Mutating a minibinder against a copper(I)-binding protein

The target is a copper(I)-binding protein from Thiotrichales, or possibly one domain of it.

Target sequence: MKRLLNAAILGLFISVTAACQAENKAAEQNTSKTAADSVQVENAFARAVPPGQPNSASFMTLVNSSDSDHSIKSAASPVATTVELHTHTNNNGVMEMRQVPQIDVPAKGRTELKPGGLHVMLIGLTKDLKVGETAQLTLTFEDGSTTTVEAPIQDVTPPSGSGHMGSMNQQAH

The starting design, a helical minibinder of 69 residues: LSRYEFYRENFPAFEEWLERLFEVLKRGGPREREAFRRIYRLWRRFKRGEMDLDEFIDEFEKVFFMYFI

The two are predicted to dock like this:
């Protein structure tokens, strides 16, 4: 009877209670939402460029499901020495590419990165971009969260997008 | 290496790529056919010796980036 009154039984109950609280705390942490959790990437691709071209670009649609505005602040890729966020401007028939500090994705909205518009510029390609392969991109949002994008490498083709642009030009003019 | 040296080192592959591009563009919509006309005119001038390779690359890139980048 000397050893049986004891601390060991109370210790077991305390240990079980602590373990349950730790599990609950971990579960609650997993429900936090970041910009990366709120912004989905659709239809990503990278442009195959002619042999000898040192630069390319990647395109995608950014879809923000949240009630807060988000933005891409930077990007990186192992396929390029430098990655920048760019747009085209048309200045009296002269196309100019210009770096932008960010790409905004409005609350409950979409932002399209497309040829002739906003794009992720891939500067100093470290390898040839071959059709049938993918380029990996990492996008960094305003809150420091990141997402990884797998961008299939696409050649120039007369696809559905080509026909869509033709219809648009026909309508506009 | 300058981008002109990149093109020179890859010229046979670039020429093959460009010929494939012409076949694709001439079958496209109005925008693609306009891109074809602009690039093909530059290519013909280069092949006739009316511009050197560096000149061709500069003009080709302006058109290619306008339509596809």
């Amino acid at each position: 009877m000397k050893r049986l009154l004891n601390a060991a039984i109370l210790g077991l109950f305390i240990s079980v209670t602590a373990a349950c609280q730790a599990e609950n705390k971990a579960a609650e942490q997993n429900t936090s939402k970041t910009a990366a959790d709120s912004v989905q990437v659709e239809n990503a691709f990278a442009r195959a460029v002619p042999p000898g071209q040192p630069n390319s670009a990647s395109f995608m649609t950014l879809v923000n499901s949240s009630d807060s505005d988000h933005s891409i602040k930077s990007a990186a890729s192992p396929v390029a020495t430098t990655v920048e966020l760019h747009t085209h401007t048309n200045n009296n028939g002269v196309m100019e590419m210009r770096q932008v500090p960010q790409i905004d994705v409005p609350a409950k909205g979409r932002t399209e990165l497309k040829p002739g518009g906003l794009h992720v510029m891939l500067i100093g390609l470290t390898k040839d971009l071959k059709v049938g392969e993918t380029a990996q991109l990492t996008l960094t949002f305003e809150d420091g969260s990141t997402t990884t994008v797998e961008a299939p490498i696409q050649d120039v083709t007369p696809p559905s997008g080509s026909g869509h642009m033709g219809s648009m030009n026909q309508q506009a003019h | 290496l300058s981008r002109y040296e990149f093109y020179r080192e890859n010229f046979p592959a670039f020429e093959e790529w460009l010929e494939r591009l012409f076949e694709v563009l001439k079958r496209g919509g109005p925008r693609e056919r306009e891109a074809f006309r602009r690039i093909y005119r530059l290519w013909r001038r280069f092949k006739r010796g009316e511009m050197d390779l560096d000149e061709f690359i500069d003009e080709f890139e302006k058109v290619f980036f306008m339509y596809f980048i």

The target's site spans a loop running from Val49 to Pro54, a second loop around Val156, and strands bearing Arg47, Ala57 and Met121. The binder meets it with its first and third helices and its C-terminus. All structures and binding outcomes here are computed, and none has been checked by experiment. Mutations are always in the binder, and each variant is built on the running best and compared with it.

The first variant has leucine in place of Asn10 and arginine in place of Glu15. Neither original residue keeps contact with the target. Computed binding goes up, and this becomes the running best. Leu10 only grazes target Gly52 and Arg15 makes no lasting contact, so the contacts leave the gain unexplained.

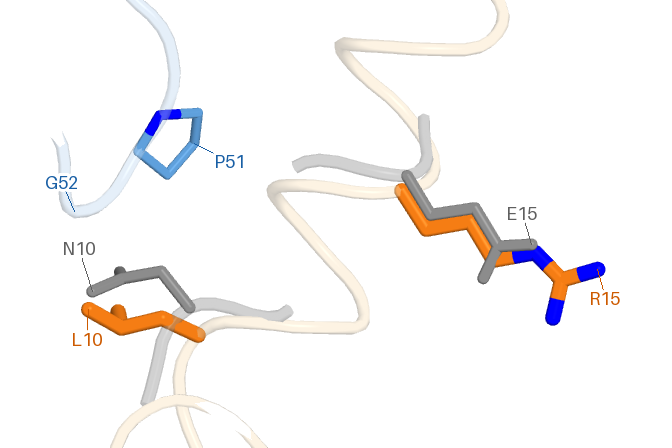
Leucine in place of Asn10 and arginine in place of Glu15, old side chains gray and new ones orange, with target Pro51 and Gly52 in blue. Throughout, dashed lines are the polar contacts of just the one model drawn; only those that persist from model to model count as bonds in the text.

Next come methionine in place of Trp17, which lies against target Val49, Pro50 and Pro51, and tryptophan in place of Phe65, which meets target Gln53, Asn55 and Met121. The predicted loss is large, and both are dropped. The binder cannot be placed reliably. Methionine may cover the prolines poorly, or tryptophan may be too bulky at position 65.

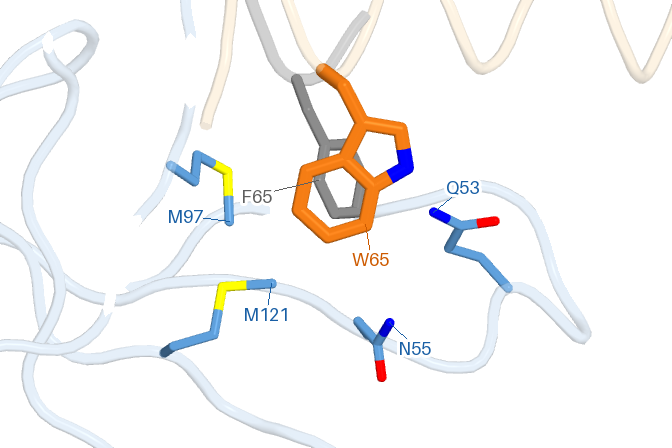
Tryptophan in place of Phe65, with target Gln53, Asn55, Met97 and Met121.

Aspartate goes in place of Glu32, which is off the interface, and arginine in place of Phe64, which rests on target Val156. The pair is expected to reduce affinity sharply and is discarded. No dependable bound arrangement emerges, plausibly because a charge now sits in a hydrophobic contact.

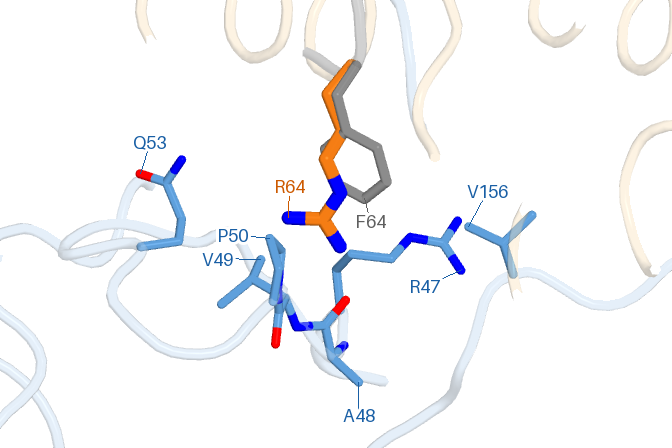
Arginine in place of Phe64, overlaid on the earlier pose, with target Arg47, Pro50 and Val156.

Phenylalanine in place of Leu21 accompanies tyrosine in place of Phe68. Both old residues touch target Val156, and Phe68 also has a backbone hydrogen bond to target Arg47. The modelled interface deteriorates, so the running best stands. Tyr68 keeps that bond and adds others to the backbone of target Ala48 and Asp155, but neither new residue holds Val156. The polar gains may not repay the lost packing.

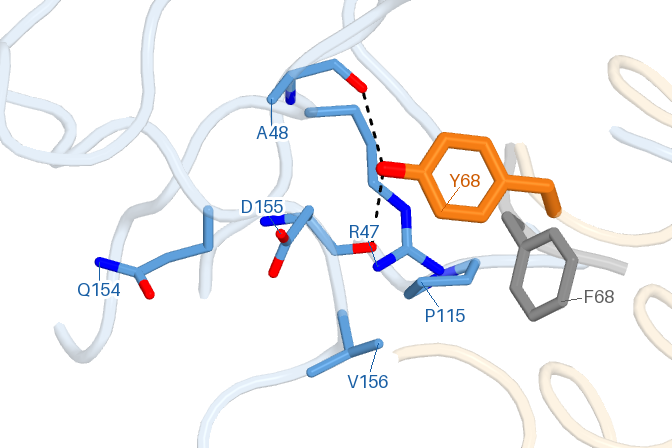
Tyrosine in place of Phe68, with target Arg47, Ala48, Asp155 and Val156.

Another variant carries aspartate in place of Leu10, glutamate in place of Val24 and serine in place of Glu32. Leu10 brushes target Gly52, Val24 meets target Val156, Thr157 and Pro158, and Glu32 has no partner. Computed binding goes down steeply, and none is kept. Glu24 lands near target Asp155, suggesting charge repulsion, though the other mutations could contribute.

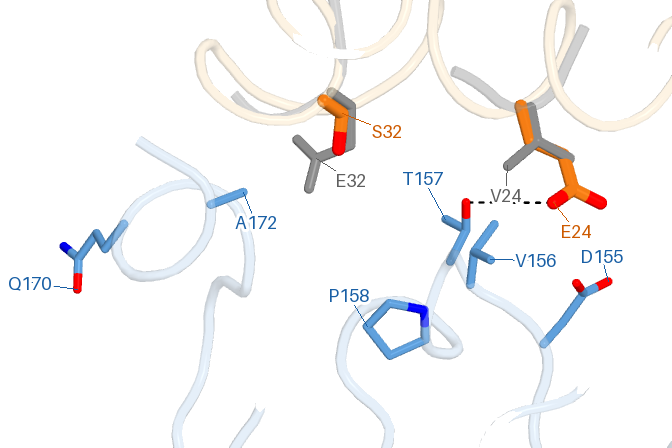
Glutamate in place of Val24 and serine in place of Glu32, with target Asp155 through Pro158.

Arginine goes in place of both Phe6, which leans on target Gly52, and Glu9, which lacks a stable contact. This is predicted to boost binding, and both join the running best. Arg6 merely skims Gly52 and Arg9 finds no partner, so direct contacts offer no explanation.

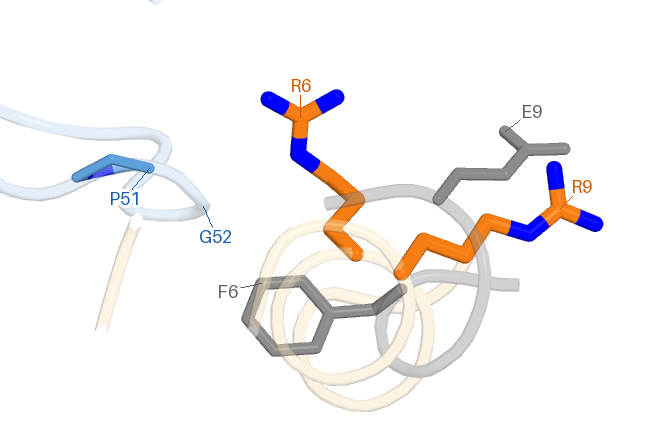
Arginine in place of Phe6 and Glu9, with target Pro51 and Gly52.

Leucine in place of the noncontacting Glu32 is paired with arginine in place of Glu61, which hydrogen-bonds to target Gln53. The result is a predicted loss, and the pair is set aside. Arg61 hardly reaches Gln53, making the missing bond a possible cause.

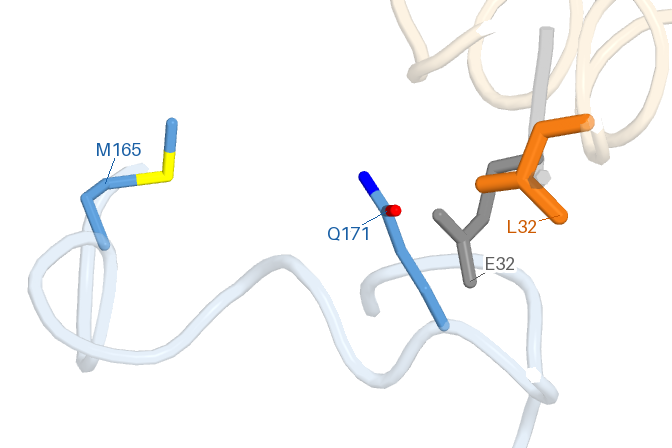
Leucine in place of Glu32, with target Met165 and Gln171.

The next mutations are arginine in place of Tyr7, which covers target Gly52 and Gln53, and isoleucine in place of Leu21, on target Val156. Computed binding is about level, and the running best is unchanged. Arg7 leaves the interface, while Ile21 holds Val156 and binder Arg20 gains a salt bridge to target Asp155. Losses and gains may cancel.

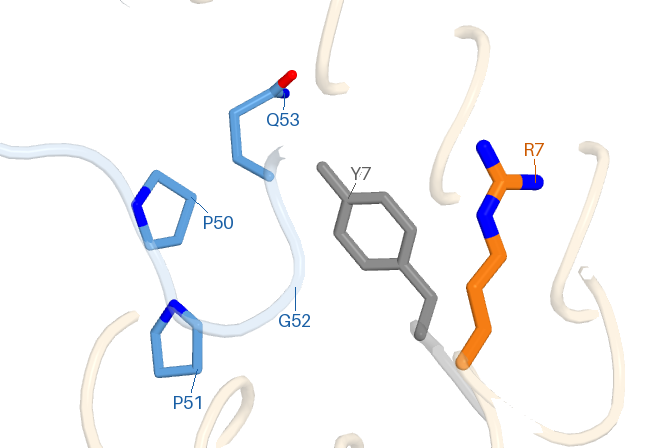
Arginine in place of Tyr7, with target Pro50 through Gln53.

Valine in place of Phe14 comes with glutamate in place of Phe68. Phe14 sits on target Pro50, while Phe68 engages target Arg47 and Val156. A large predicted loss rules the variant out. Its docking is uncertain, perhaps because both target loops lose an aromatic partner.

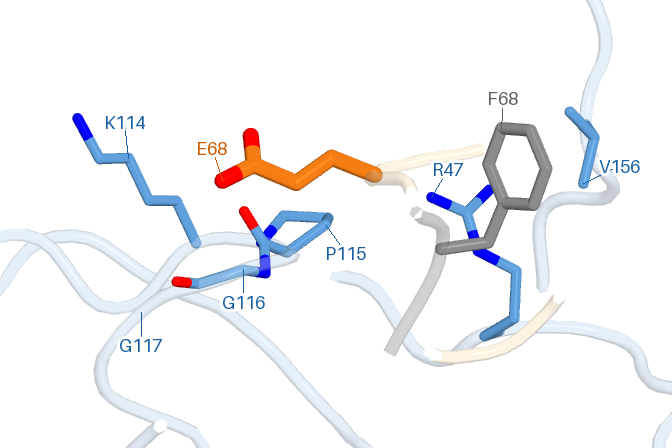
Glutamate in place of Phe68, overlaid on the earlier pose, with target Arg47, Lys114 and Val156.

Asparagine returns in place of Leu10, now against target Pro51, and glutamate in place of Arg15, still without a partner. Predicted binding holds roughly steady, and the running best retains Leu10 and Arg15. Asn10 also reaches Pro51, and the earlier pair of mutations seems to matter little in this background.

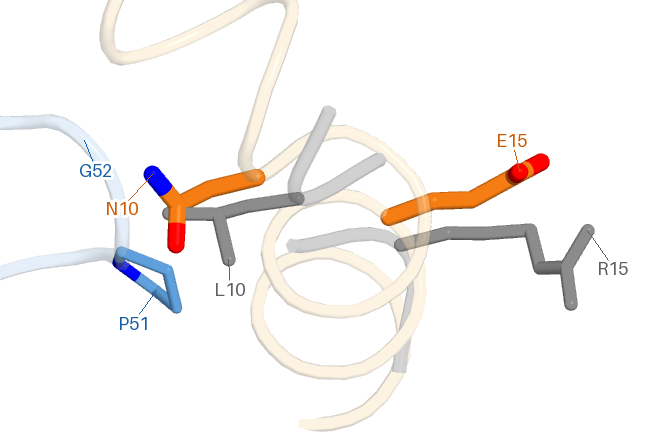
Asparagine in place of Leu10 and glutamate in place of Arg15, with target Pro51 and Gly52.

Alanine is tried in place of Tyr7, on target Gly52 and Gln53, with proline in place of Leu21, on target Val156. The combination is predicted to diminish binding greatly and is abandoned. No trustworthy complex results. Since Tyr7 has already been replaced without net cost, proline disrupting the first helix is the likelier cause.

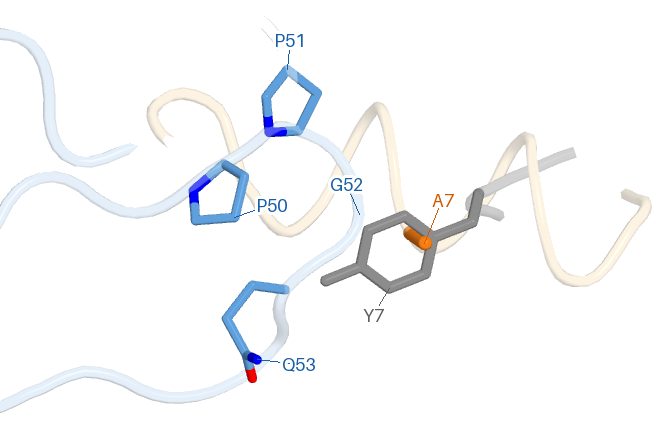
Alanine in place of Tyr7, overlaid on the earlier pose, with target Pro50 through Gln53.

Tyrosine in place of Phe11 and glutamate in place of Pro12, both off the interface, accompany valine in place of Ile69, which touches target Arg47, Ser56, Ala57 and Met121. The modelled interface improves, and all three are carried forward. The binder shifts. Val69 nestles against target Ala57 and His119, its backbone hydrogen-bonding to target His88 and the backbone of target Gly116. Binder Phe14 and Ile57 pick up target Gln53 as binder Glu61 loses its bond there. A smaller terminal residue may seat better, and removing proline may steady the helix, but these effects cannot be separated.

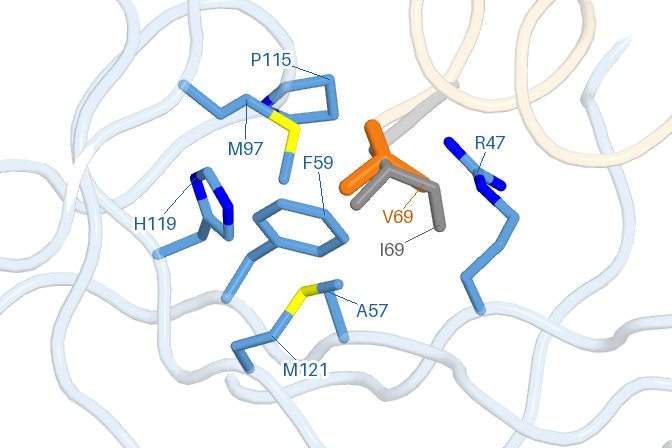
Valine in place of Ile69, with target Arg47, Ala57, His119 and Met121.

Lysine goes in place of both Leu21 and Glu32, and methionine in place of Arg33. Of these, only Leu21 contacts the target, at Val156. Computed binding falls a long way, and the variant is dropped. The binder has no reliable placement, possibly because lysine's charge suits that nonpolar contact poorly.

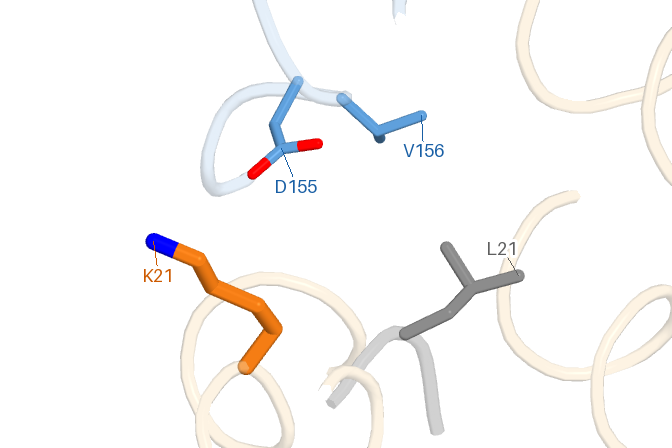
Lysine in place of Leu21, overlaid on the earlier pose, with target Asp155 and Val156.

Histidine in place of Trp17 is combined with glutamine in place of Phe64. Trp17 spans target Val49 through Pro51, and Phe64 meets target Arg47 and Val156. Affinity is expected to fall heavily, so neither stays. No convincing complex is predicted, and these smaller, more polar side chains probably give up too much hydrophobic surface.

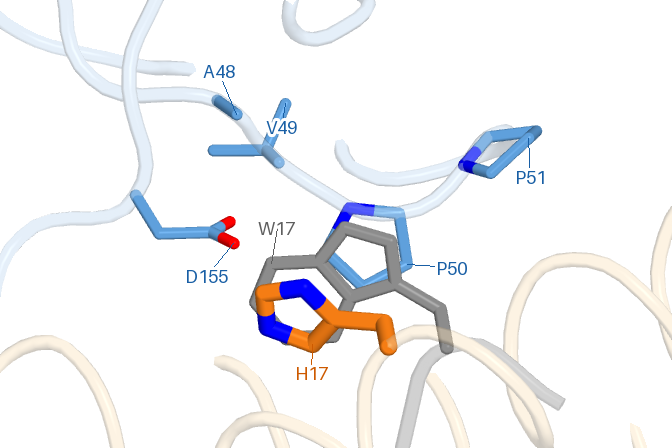
Histidine in place of Trp17, with target Val49, Pro50 and Pro51.

The following variant has glycine in place of Phe14, on target Pro50 and Gln53, and leucine in place of Ile57, which touches that glutamine and bonds to it through the backbone. A predicted loss leaves the running best as it is. Leu57 preserves both interactions, whereas Gly14 just grazes target Pro51. The missing ring, or glycine's flexibility within a helix, is the likelier culprit.

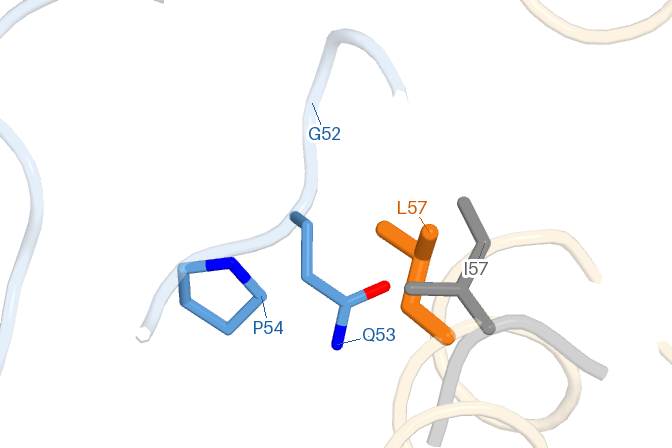
Leucine in place of Ile57, with target Gly52, Gln53 and Pro54.

Glycine in place of Glu61, now hydrogen-bonded to target Asn55, comes with leucine in place of Phe65, which covers target Asn55, Ser56, Met97 and Met121. Computed binding goes down, and both are discarded. The binder moves, the hydrogen bond disappears, and Leu65 retains only Met121. Either loss could account for the decline.

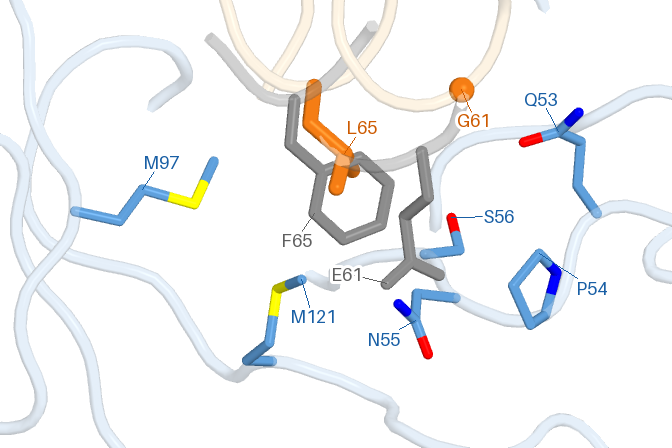
Leucine in place of Phe65 and glycine in place of Glu61, with target Asn55, Met97 and Met121.

Glutamate in place of Val24, which lightly brushes target Val156 through Pro159, is paired with alanine in place of Val69, on target Ala57 and His119. The modelled interface deteriorates severely, and neither is adopted. Ala69 keeps the backbone hydrogen bonds but loses the packing. Alanine may be too small, though Glu24 also appears in an earlier large predicted loss.

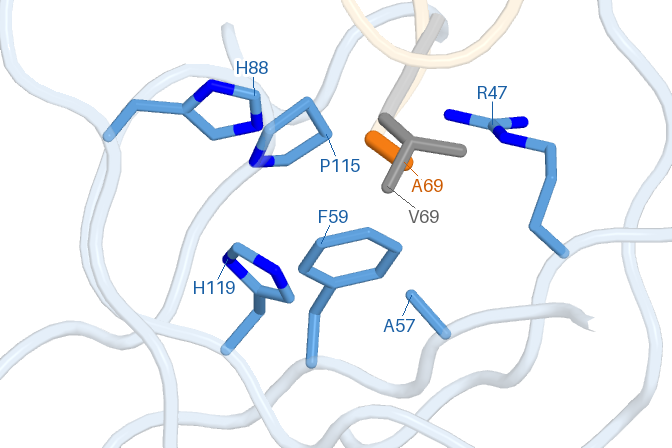
Alanine in place of Val69, with target Ala57, His88 and His119.

Phenylalanine goes in place of Trp17, on target Val49 through Pro51, and methionine in place of Val69, on target Ala57 and His119. This is expected to reduce affinity greatly, and the running best stands. The binder shifts, Phe17 misses target Pro51, and Met69 lies against target Arg47, Ser56 and Ala57. Binder Phe68 loses its bond to Arg47. The smaller ring, the longer terminal side chain or both may unseat the binder.

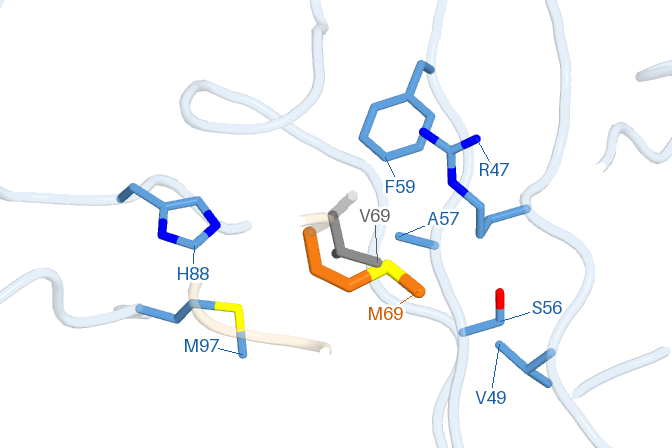
Methionine in place of Val69, with target Arg47, Ser56, Ala57 and His88.

The overall best design carries Arg6, Arg9, Leu10, Tyr11, Glu12, Arg15 and Val69, and shows a large predicted gain over the start.

Final sequence: LSRYERYRRLYEAFREWLERLFEVLKRGGPREREAFRRIYRLWRRFKRGEMDLDEFIDEFEKVFFMYFV

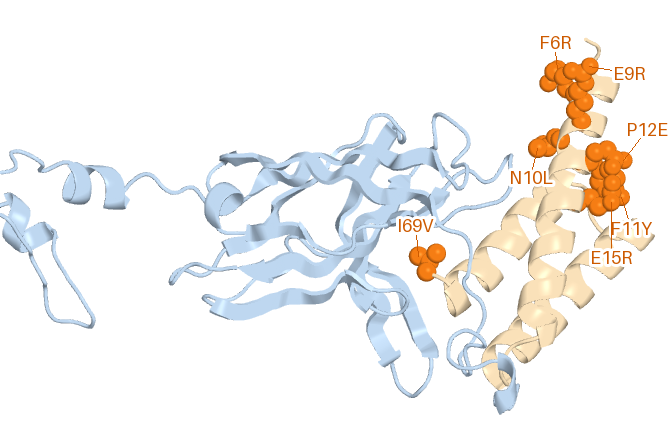
The final complex, target pale blue and binder pale orange, with side chains that differ from the start as orange spheres.

The predictions favor a binder with a broad aromatic face, although mutations come in groups and each position's role is inferred. Binder Phe14, Trp17 and Phe60 cover the target loop around Pro50, binder Phe64 and Phe68 meet target Arg47 and Val156, and binder Phe65 reaches target Met97 and Met121. Position 21 suits an aliphatic residue, leucine or apparently isoleucine, against target Val156. At position 69, valine is favored, packing against target Ala57 and His119 while its backbone bonds to target His88 and Gly116. Polar support comes from binder Glu61 at target Asn55 and the backbone of binder Ile57 at target Gln53.

The predictions disfavor variants that shrink the central aromatics, put charges at binder positions 21, 64 or 68, place glutamate at position 24 near target Asp155, or introduce proline or glycine into the contacting helices. Extra hydrogen bonds appear to be a poor trade for hydrophobic packing at this site.